The target was thiamine-phosphate pyrophosphorylase, an enzyme of thiamine biosynthesis, from an unclassified Nitratiruptor; the sequence used may represent only one domain. The site was a short β-strand and the largely hydrophobic surface around it, with charged residues at the rim. The binder was a 125-residue nanobody. All structures and binding outcomes here were computed, not measured.

Target sequence: MHLPASKIDYIKEAKRAKLFVIVSTHNEEEMKRAQRAGADMITYSPIFPTPNKGVPKGVKSLRKIVCKSKIPVIALGGIVTKRHIHKIKAARAAGFASIRYFVSPL

Starting nanobody: QVQLVESGGGLVQTGGSLRLSCAASGRTSGLNAIGWFRQAPGKEREFVSSINLREGFTFYANSVKGRFTISRDNAKNTVYLQMNSLKAEDTAVYYCAALEGPIQWSNSPRLYAYWGQGTQVTVSS

Computed backbone of the complex, before any changes:
Amino acid sequence: MHLPASKIDYIKEAKRAKLFVIVSTHNEEEMKRAQRAGADMITYSPIFPTPNKGVPKGVKSLRKIVCKSKIPVIALGGIVTKRHIHKIKAARAAGFASIRYFVSPL
Amino acid sequence: QVQLVESGGGLVQTGGSLRLSCAASGRTSGLNAIGWFRQAPGKEREFVSSINLREGFTFYANSVKGRFTISRDNAKNTVYLQMNSLKAEDTAVYYCAALEGPIQWSNSPRLYAYWGQGTQVTVSS
């Protein structure tokens, strides 16, 4: 999913309906647009290597986004190890998601 | 649809210990994590600790790391918060909260779907 300029009005409309809005973002420009439109949170992805998702952003980029964002940032993409989780916390993300590849070390 | 009930709060001296319990009941199979938030008077609710219910990963706020330990009883839907070396700044209402969906951890209370009623912890000198 992407956030073209036509989707900004959808965010504002959802907030008028008192919905909790999380916006998927992939760069600083998208983060700033989502924040200005009234999003409650953003995701920032992909942080680590993720199949078919292009070049990963890395933890340094995540830290920069977190520092600049006035709304909570959820890390997403390639988070599959305890080391990844430690790096996400060190970047001060407000949380993380693992949709498919977060596997218990049984 | 999920109920969370806290217990174990009370009055304790600085340097003392308390153990909080959070019992979860209802349709708990959809929960990813159970954790603790606290709220002091005039302050916002803040993250304390959480544990992932499938993988057992634990998370701590920097202010409690090394003093608090979160654990889980696998035979019961119960999560414990062992609070050691308590300080006056730990005085707050402590809330148990549960996280649903794909998010494995968050320090934002707005992502937690279920909340307990809260239990008071008071640390006196």

Numbering is sequential along each chain and follows no antibody scheme. In the starting model, binder CDR3 residues Pro102 to Asn107 ran alongside target Ala94 to Ser98, joined by backbone hydrogen bonds. On one flank, CDR2 lay against target Ile85, Lys89 and Phe102. On the other, binder Arg110 and Leu111 covered target Phe20. Each variant was made from the best design so far, called the parent sequence.

## Variant 1: N107Y

Binder Asn107, in CDR3, rested on target Ala94 and shared a backbone hydrogen bond with it. The model output for N107Y was essentially unaltered binding, and the parent sequence stayed. Tyrosine made the same contacts, probably because a main-chain bond asks little of the side chain.

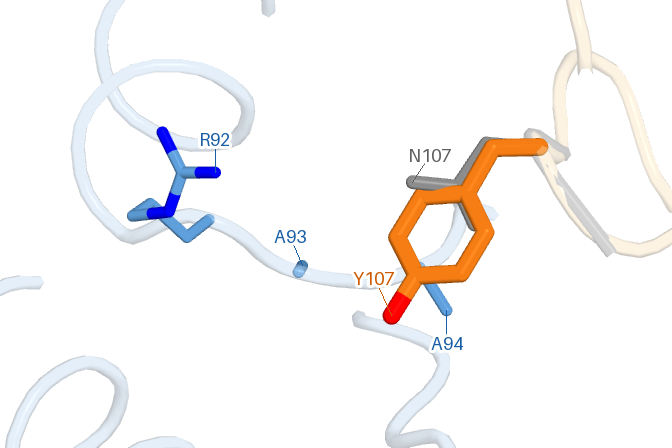
N107Y beside target Arg92, Ala93 and Ala94, with the old side chain gray, the new one orange and target residues blue. Each close-up shows one of several predicted models, with close polar atoms joined by dashes; the text follows the consensus of the predictions, so the two can differ.

## Variant 2: S106T/L111F

In CDR3, Ser106 hydrogen-bonded to the backbone of target Ala94, and Leu111 lay against target Phe20 and Met41. Predicted affinity following S106T/L111F decreased relative to the parent sequence, and the pair was dropped. The model could not place this variant reliably. Both side chains grew, so crowding was plausible, but neither could be blamed individually.

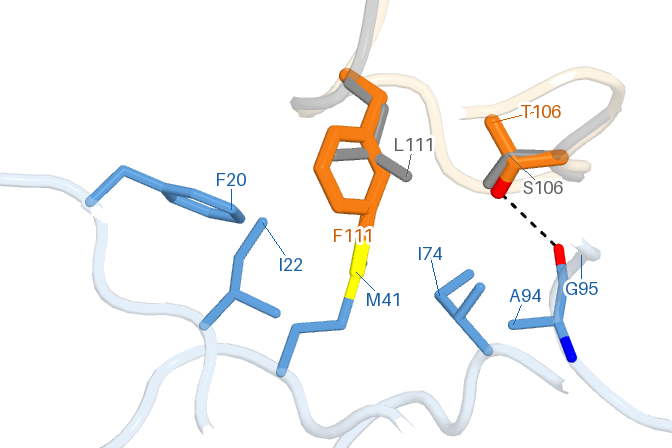
S106T/L111F with target Phe20, Met41, Ile74 and Ala94.

## Variant 3: F59V

Phe59, in CDR2, contacted target Ile85, Lys89 and Phe96. Per the model, binding after F59V moved neither up nor down, and phenylalanine was retained. Valine reached only Lys89. However, binder Phe57 now met target Phe96, and binder Tyr60 and Asn62 hydrogen-bonded to Lys89, which may have offset the lost packing.

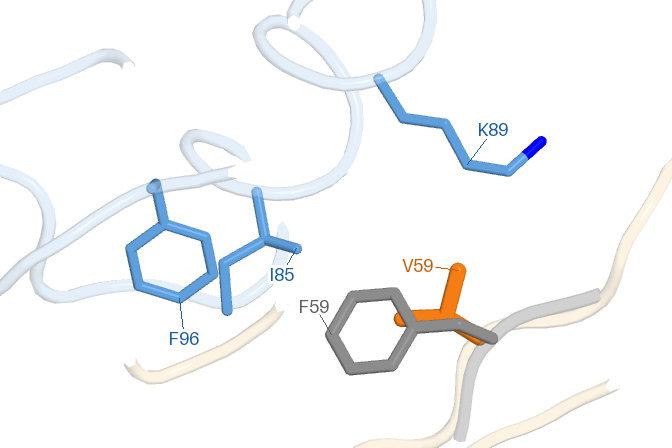
F59V with target Ile85, Lys89 and Phe96.

## Variant 4: E55Q

Glu55, in CDR2, leaned on target Phe102 and Ser104. For E55Q, the model returned about the same binding as for the parent sequence, which was kept. Glutamine only grazed target Tyr101, suggesting that neither the negative charge nor the earlier packing had offered much net benefit.

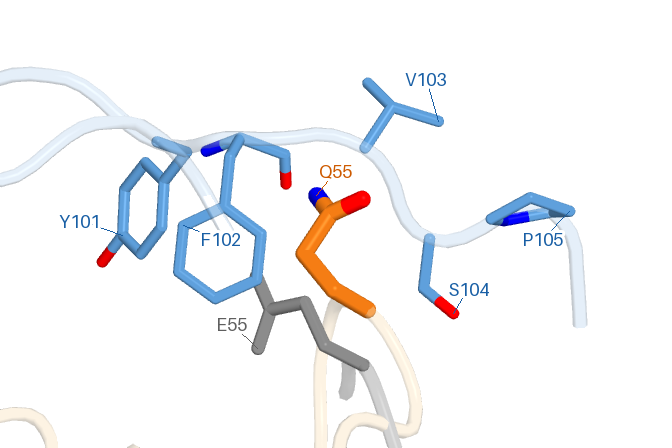
E55Q near target Tyr101, Phe102 and Ser104.

## Variant 5: P102N

Binder Pro102, in CDR3, formed a main-chain hydrogen bond with target Ser98. Computed affinity following P102N increased, and this variant became the parent sequence. Asparagine kept the bond, while binder Trp105 gained contact with target Ala93 and binder Phe57 lost target Phe102. These shifts did not clearly explain the gain. Removing proline's ring may have let the loop settle more easily along the target strand.

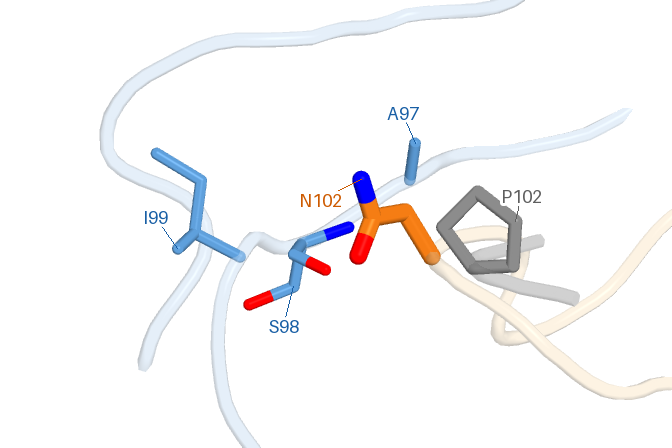
P102N beside target Ala97, Ser98 and Ile99.

## Variant 6: I103D

Ile103, in CDR3, made only light contact with target Ile74, Phe96 and Ala97. Per the model, binding after I103D moved sharply downward, and the substitution was discarded. No dependable bound arrangement emerged. A carboxylate facing this nonpolar surface would probably lose its water without finding a polar partner, so even a lightly packed position could be sensitive to charge.

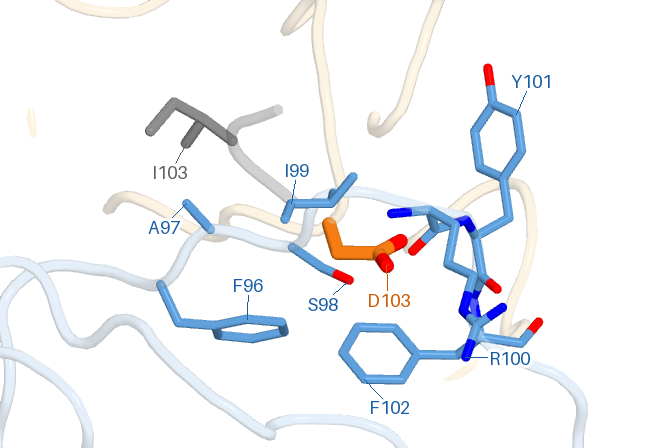
I103D laid onto the parent's pose, with target Phe96 through Phe102.

## Variant 7: L31E/N107L

Leu31, in CDR1, had no persistent target partner, while CDR3 Asn107 held target Ala94 through packing and a backbone bond. The model output for L31E/N107L was impaired binding, so neither substitution was kept. Leu107 preserved the Ala94 interactions, and Glu31 found no steady partner. The contacts therefore did not explain the loss or show which substitution caused it.

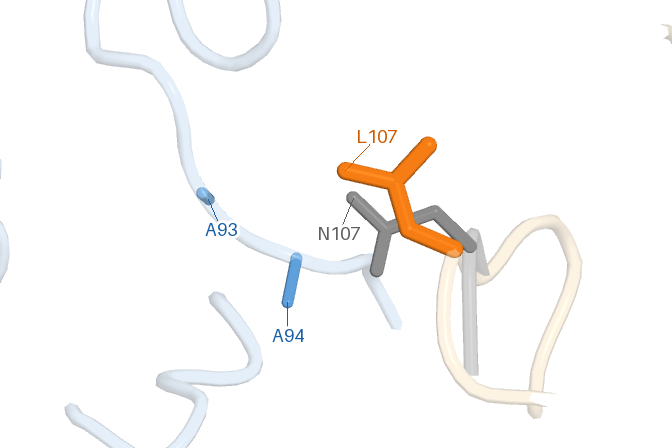
N107L beside target Ala93 and Ala94.

## Variant 8: E55R

In the current parent sequence, CDR2 Glu55 no longer touched the target consistently. Predicted affinity following E55R increased, and the substitution was carried forward with P102N. Arginine hydrogen-bonded to the backbone of target Tyr101 and lay against Phe102, although binder Trp105 lost target Ala93. Since glutamine had changed little earlier, arginine's reach and hydrogen-bond donors seemed a likelier cause than removal of the acid alone.

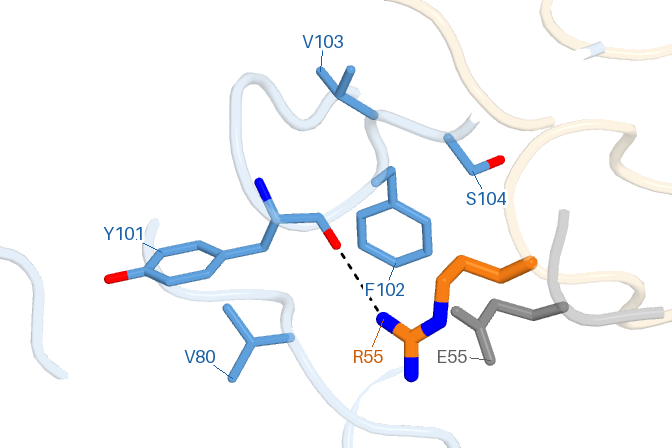
E55R with target Val80, Tyr101 and Phe102.

## Variant 9: S106N

Ser106, in CDR3, was hydrogen-bonded to the main chain of target Ala94. Per the model, binding after S106N fell far below that of the parent sequence, and serine stayed. The variant had no well-defined position on the target. Asparagine can also form hydrogen bonds, but its larger amide probably did not fit where the hydroxyl had.

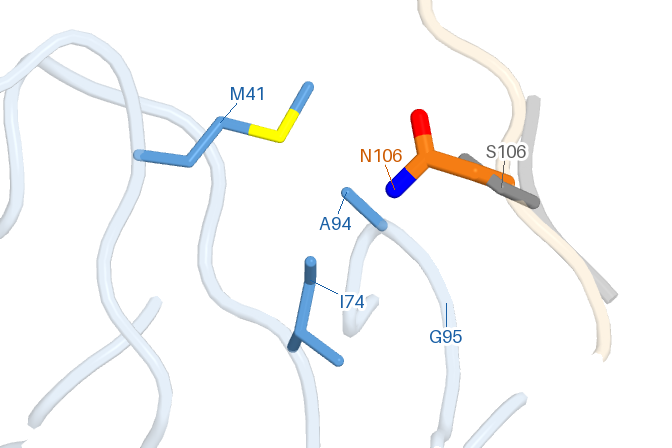
S106N with target Met41, Ile74, Ala94 and Gly95.

## Variant 10: F57Y

Phe57, in CDR2, sat against target Ile85 and Phe102. The model reported essentially unaltered binding for F57Y, which was not adopted. Tyrosine contacted target Lys82, Ile85 and Tyr101 and hydrogen-bonded to the last. That bond may only have repaid the lost Phe102 contact and the cost of taking the hydroxyl out of water.

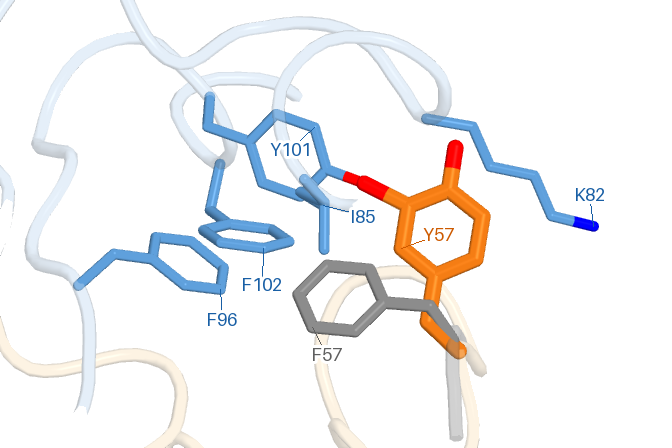
F57Y among target Lys82, Ile85, Tyr101 and Phe102.

## Variant 11: L111F

Leu111, in CDR3, now lay on target Met41 and Ile74. Computed affinity following L111F alone decreased greatly, and the parent sequence was retained. Phenylalanine kept both partners and added target Ile22, so wider contact did not mean better predicted binding. The rigid ring may have been too bulky for this patch, straining the neighbouring backbone pairing.

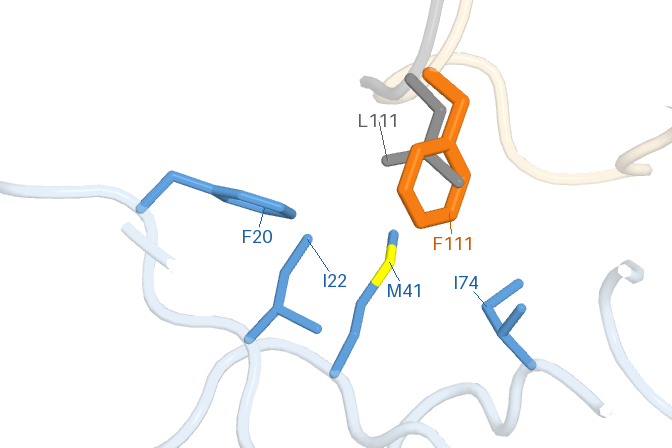
L111F against target Phe20, Ile22, Met41 and Ile74.

## Variant 12: G30L

Gly30, in CDR1, made no lasting contact with the target. Per the model, binding after G30L stayed level with the parent sequence, so glycine remained. Leucine did not engage the target either, and its added hydrophobic surface presumably had nothing to cover.

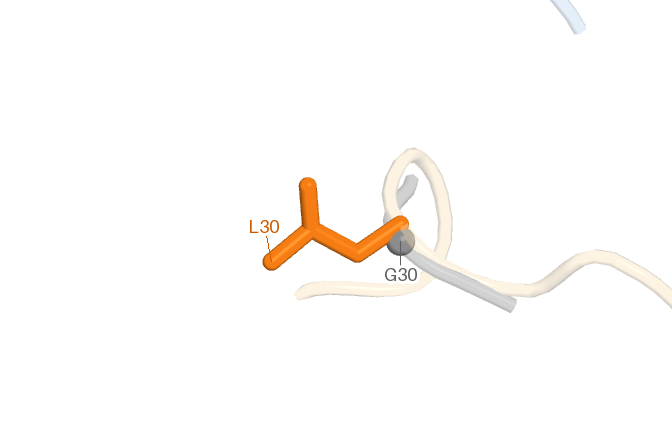
G30L, with no target residue near enough to be drawn.

## Variant 13: S29F/Q104P

Ser29, in CDR1, lacked a steady partner. CDR3 Gln104 shared a backbone hydrogen bond with target Phe96 and packed against Phe96 and Phe102. The model output for S29F/Q104P was impaired binding, and the pair was rejected.

Pro104 touched target Phe96, Ala97, Ser98 and Phe102 but lost the hydrogen bond, as expected for a residue with no backbone NH. Phe29 stayed unengaged. Binder Arg110 regained a salt bridge with target Asp40 while approaching the like-charged Lys15. The broken backbone pairing was the likeliest cause of the decline, though Q104P was not tested alone.

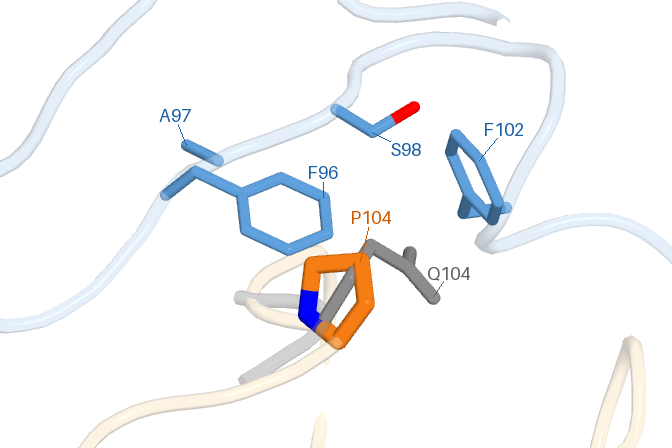
Q104P with target Phe96, Ala97, Ser98 and Phe102.

## Variant 14: L31V

Binder Leu31, in CDR1, just brushed target Leu106. Predicted affinity following L31V was maintained, and the parent sequence stood. The shorter valine lost that marginal contact, which had apparently contributed little.

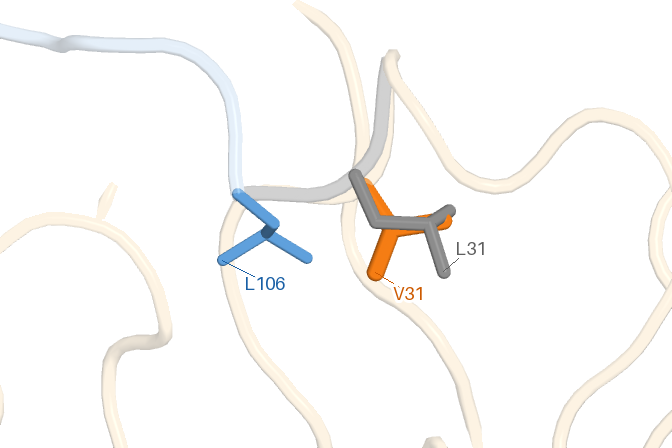
L31V near target Leu106.

## Variant 15: S106R

CDR3 Ser106 still bonded to the backbone of target Ala94. Per the model, binding after S106R moved steeply downward, and the variant was set aside. As with asparagine, the complex could not be modelled with confidence. Both results suggested that the space beside the target strand suited a very small side chain.

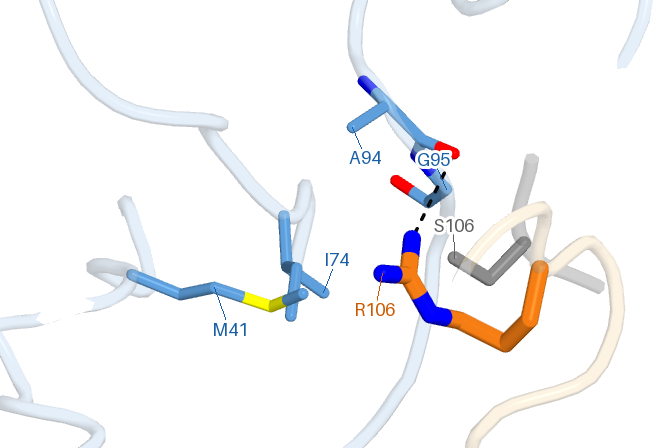
S106R with target Met41, Ile74, Ala94 and Gly95.

## Variant 16: F59I/L111V

CDR2 Phe59 contacted target Ile85, Lys89 and Phe96, and CDR3 Leu111 contacted target Met41 and Ile74. The model output for F59I/L111V was improved binding, and both substitutions entered the parent sequence.

Ile59 kept Ile85 and Lys89, and Val111 rested on target Phe20 and Met41. Binder Arg110 recovered its salt bridge with target Asp40, while binder Gln104 lost target Phe102. Smaller, β-branched side chains may have let both flanks seat more comfortably. That would fit the predicted penalty for phenylalanine at 111, but valine at 59 had been neutral, and neither new substitution could be credited separately.

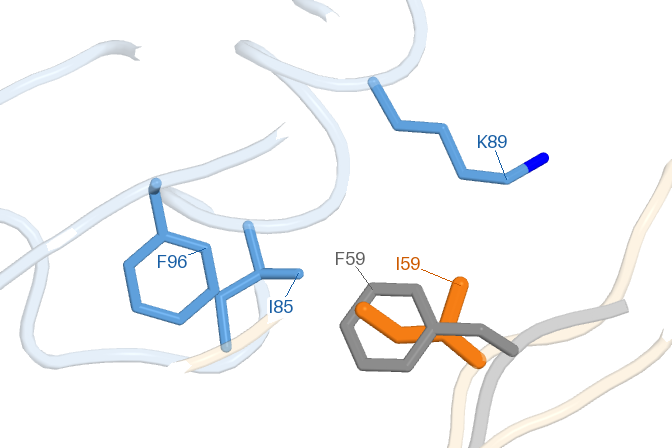
F59I with target Ile85, Lys89 and Phe96.

## Variant 17: E100S

Binder Glu100, in CDR3, had no stable contact with the target. Computed affinity following E100S was about equal to that of the new parent sequence, so glutamate was kept. Serine also found no partner, suggesting that the charge here mattered little to the interface.

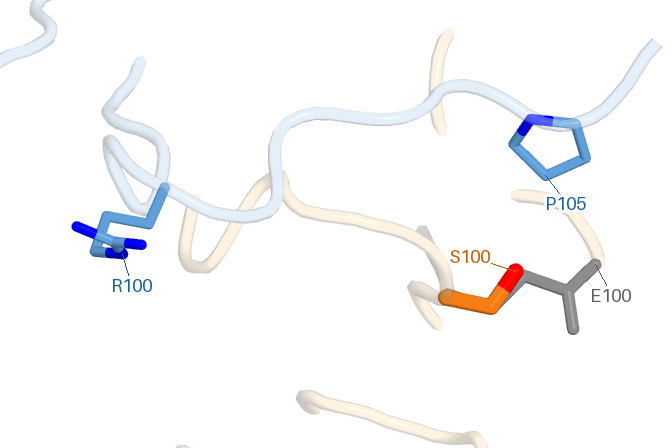
E100S near target Arg100 and Pro105.

## Variant 18: N32S

Asn32, in CDR1, made glancing contact with target Arg100. Per the model, binding after N32S moved in neither direction, and the parent sequence was unchanged. Serine lost the contact, which was probably too slight to matter.

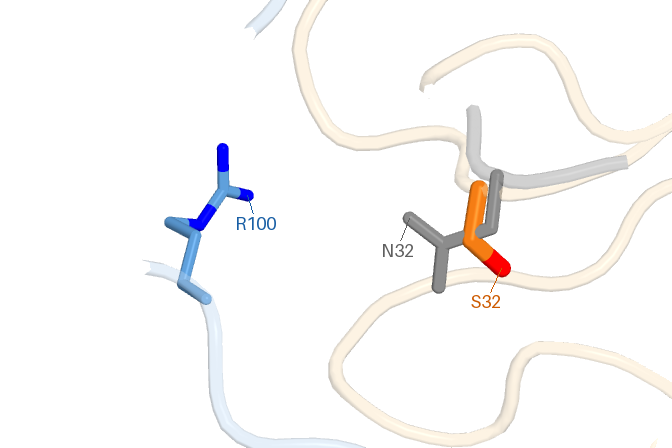
N32S near target Arg100.

## The final design

The best design carried E55R/F59I/P102N/L111V. It was predicted to bind far better than the starting nanobody, and its interface was modelled with confidence.

Final sequence: QVQLVESGGGLVQTGGSLRLSCAASGRTSGLNAIGWFRQAPGKEREFVSSINLRRGFTIYANSVKGRFTISRDNAKNTVYLQMNSLKAEDTAVYYCAALEGNIQWSNSPRVYAYWGQGTQVTVSS

In this model, binder Arg55 lay against target Val80 and hydrogen-bonded to its backbone, having changed partners since it was introduced. Binder Arg54 rested on target Tyr101, and framework residues Tyr60 and Asn62 hydrogen-bonded to target Lys89.

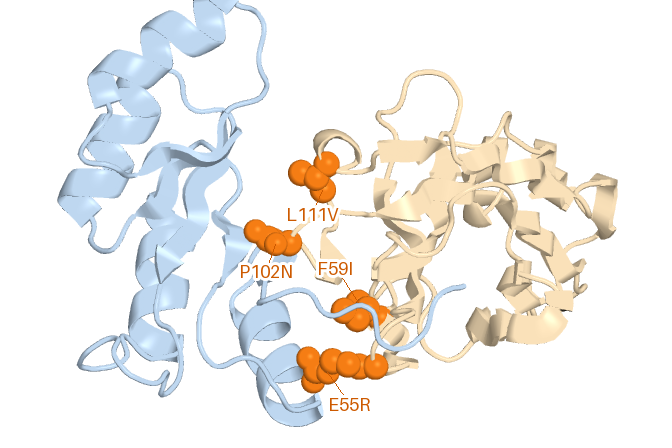
The whole final complex, with the target pale blue, the binder pale orange and side chains that differ from the start as orange spheres.

## What this target wants from a binder

The predictions favored a CDR3 that pairs its backbone with target Ala94, Phe96 and Ser98, through binder positions 102, 104, 105 and 107. Within that stretch they preferred asparagine to proline at 102, nonpolar isoleucine to aspartate at 103, and a small serine at 106. Trp105 covered target Ala94 to Phe96, although it was never varied.

On the flanks, the predictions favored compact hydrophobic side chains, with isoleucine at 59 and valine at 111 supported as a pair. They also favored arginine at 55, which could reach the target backbone, and accepted either phenylalanine or tyrosine at 57 against target Ile85. Binder Arg110, also never varied, supplied a salt bridge to target Asp40.

The changes to avoid, by the same predictions, were an acid at 103, larger residues such as asparagine or arginine at 106, phenylalanine at 111 and probably proline at 104. L31E/N107L was also disfavored, for unclear reasons. Single substitutions at binder positions 30, 31, 32 and 100, which had little or no target contact, offered no predicted gain.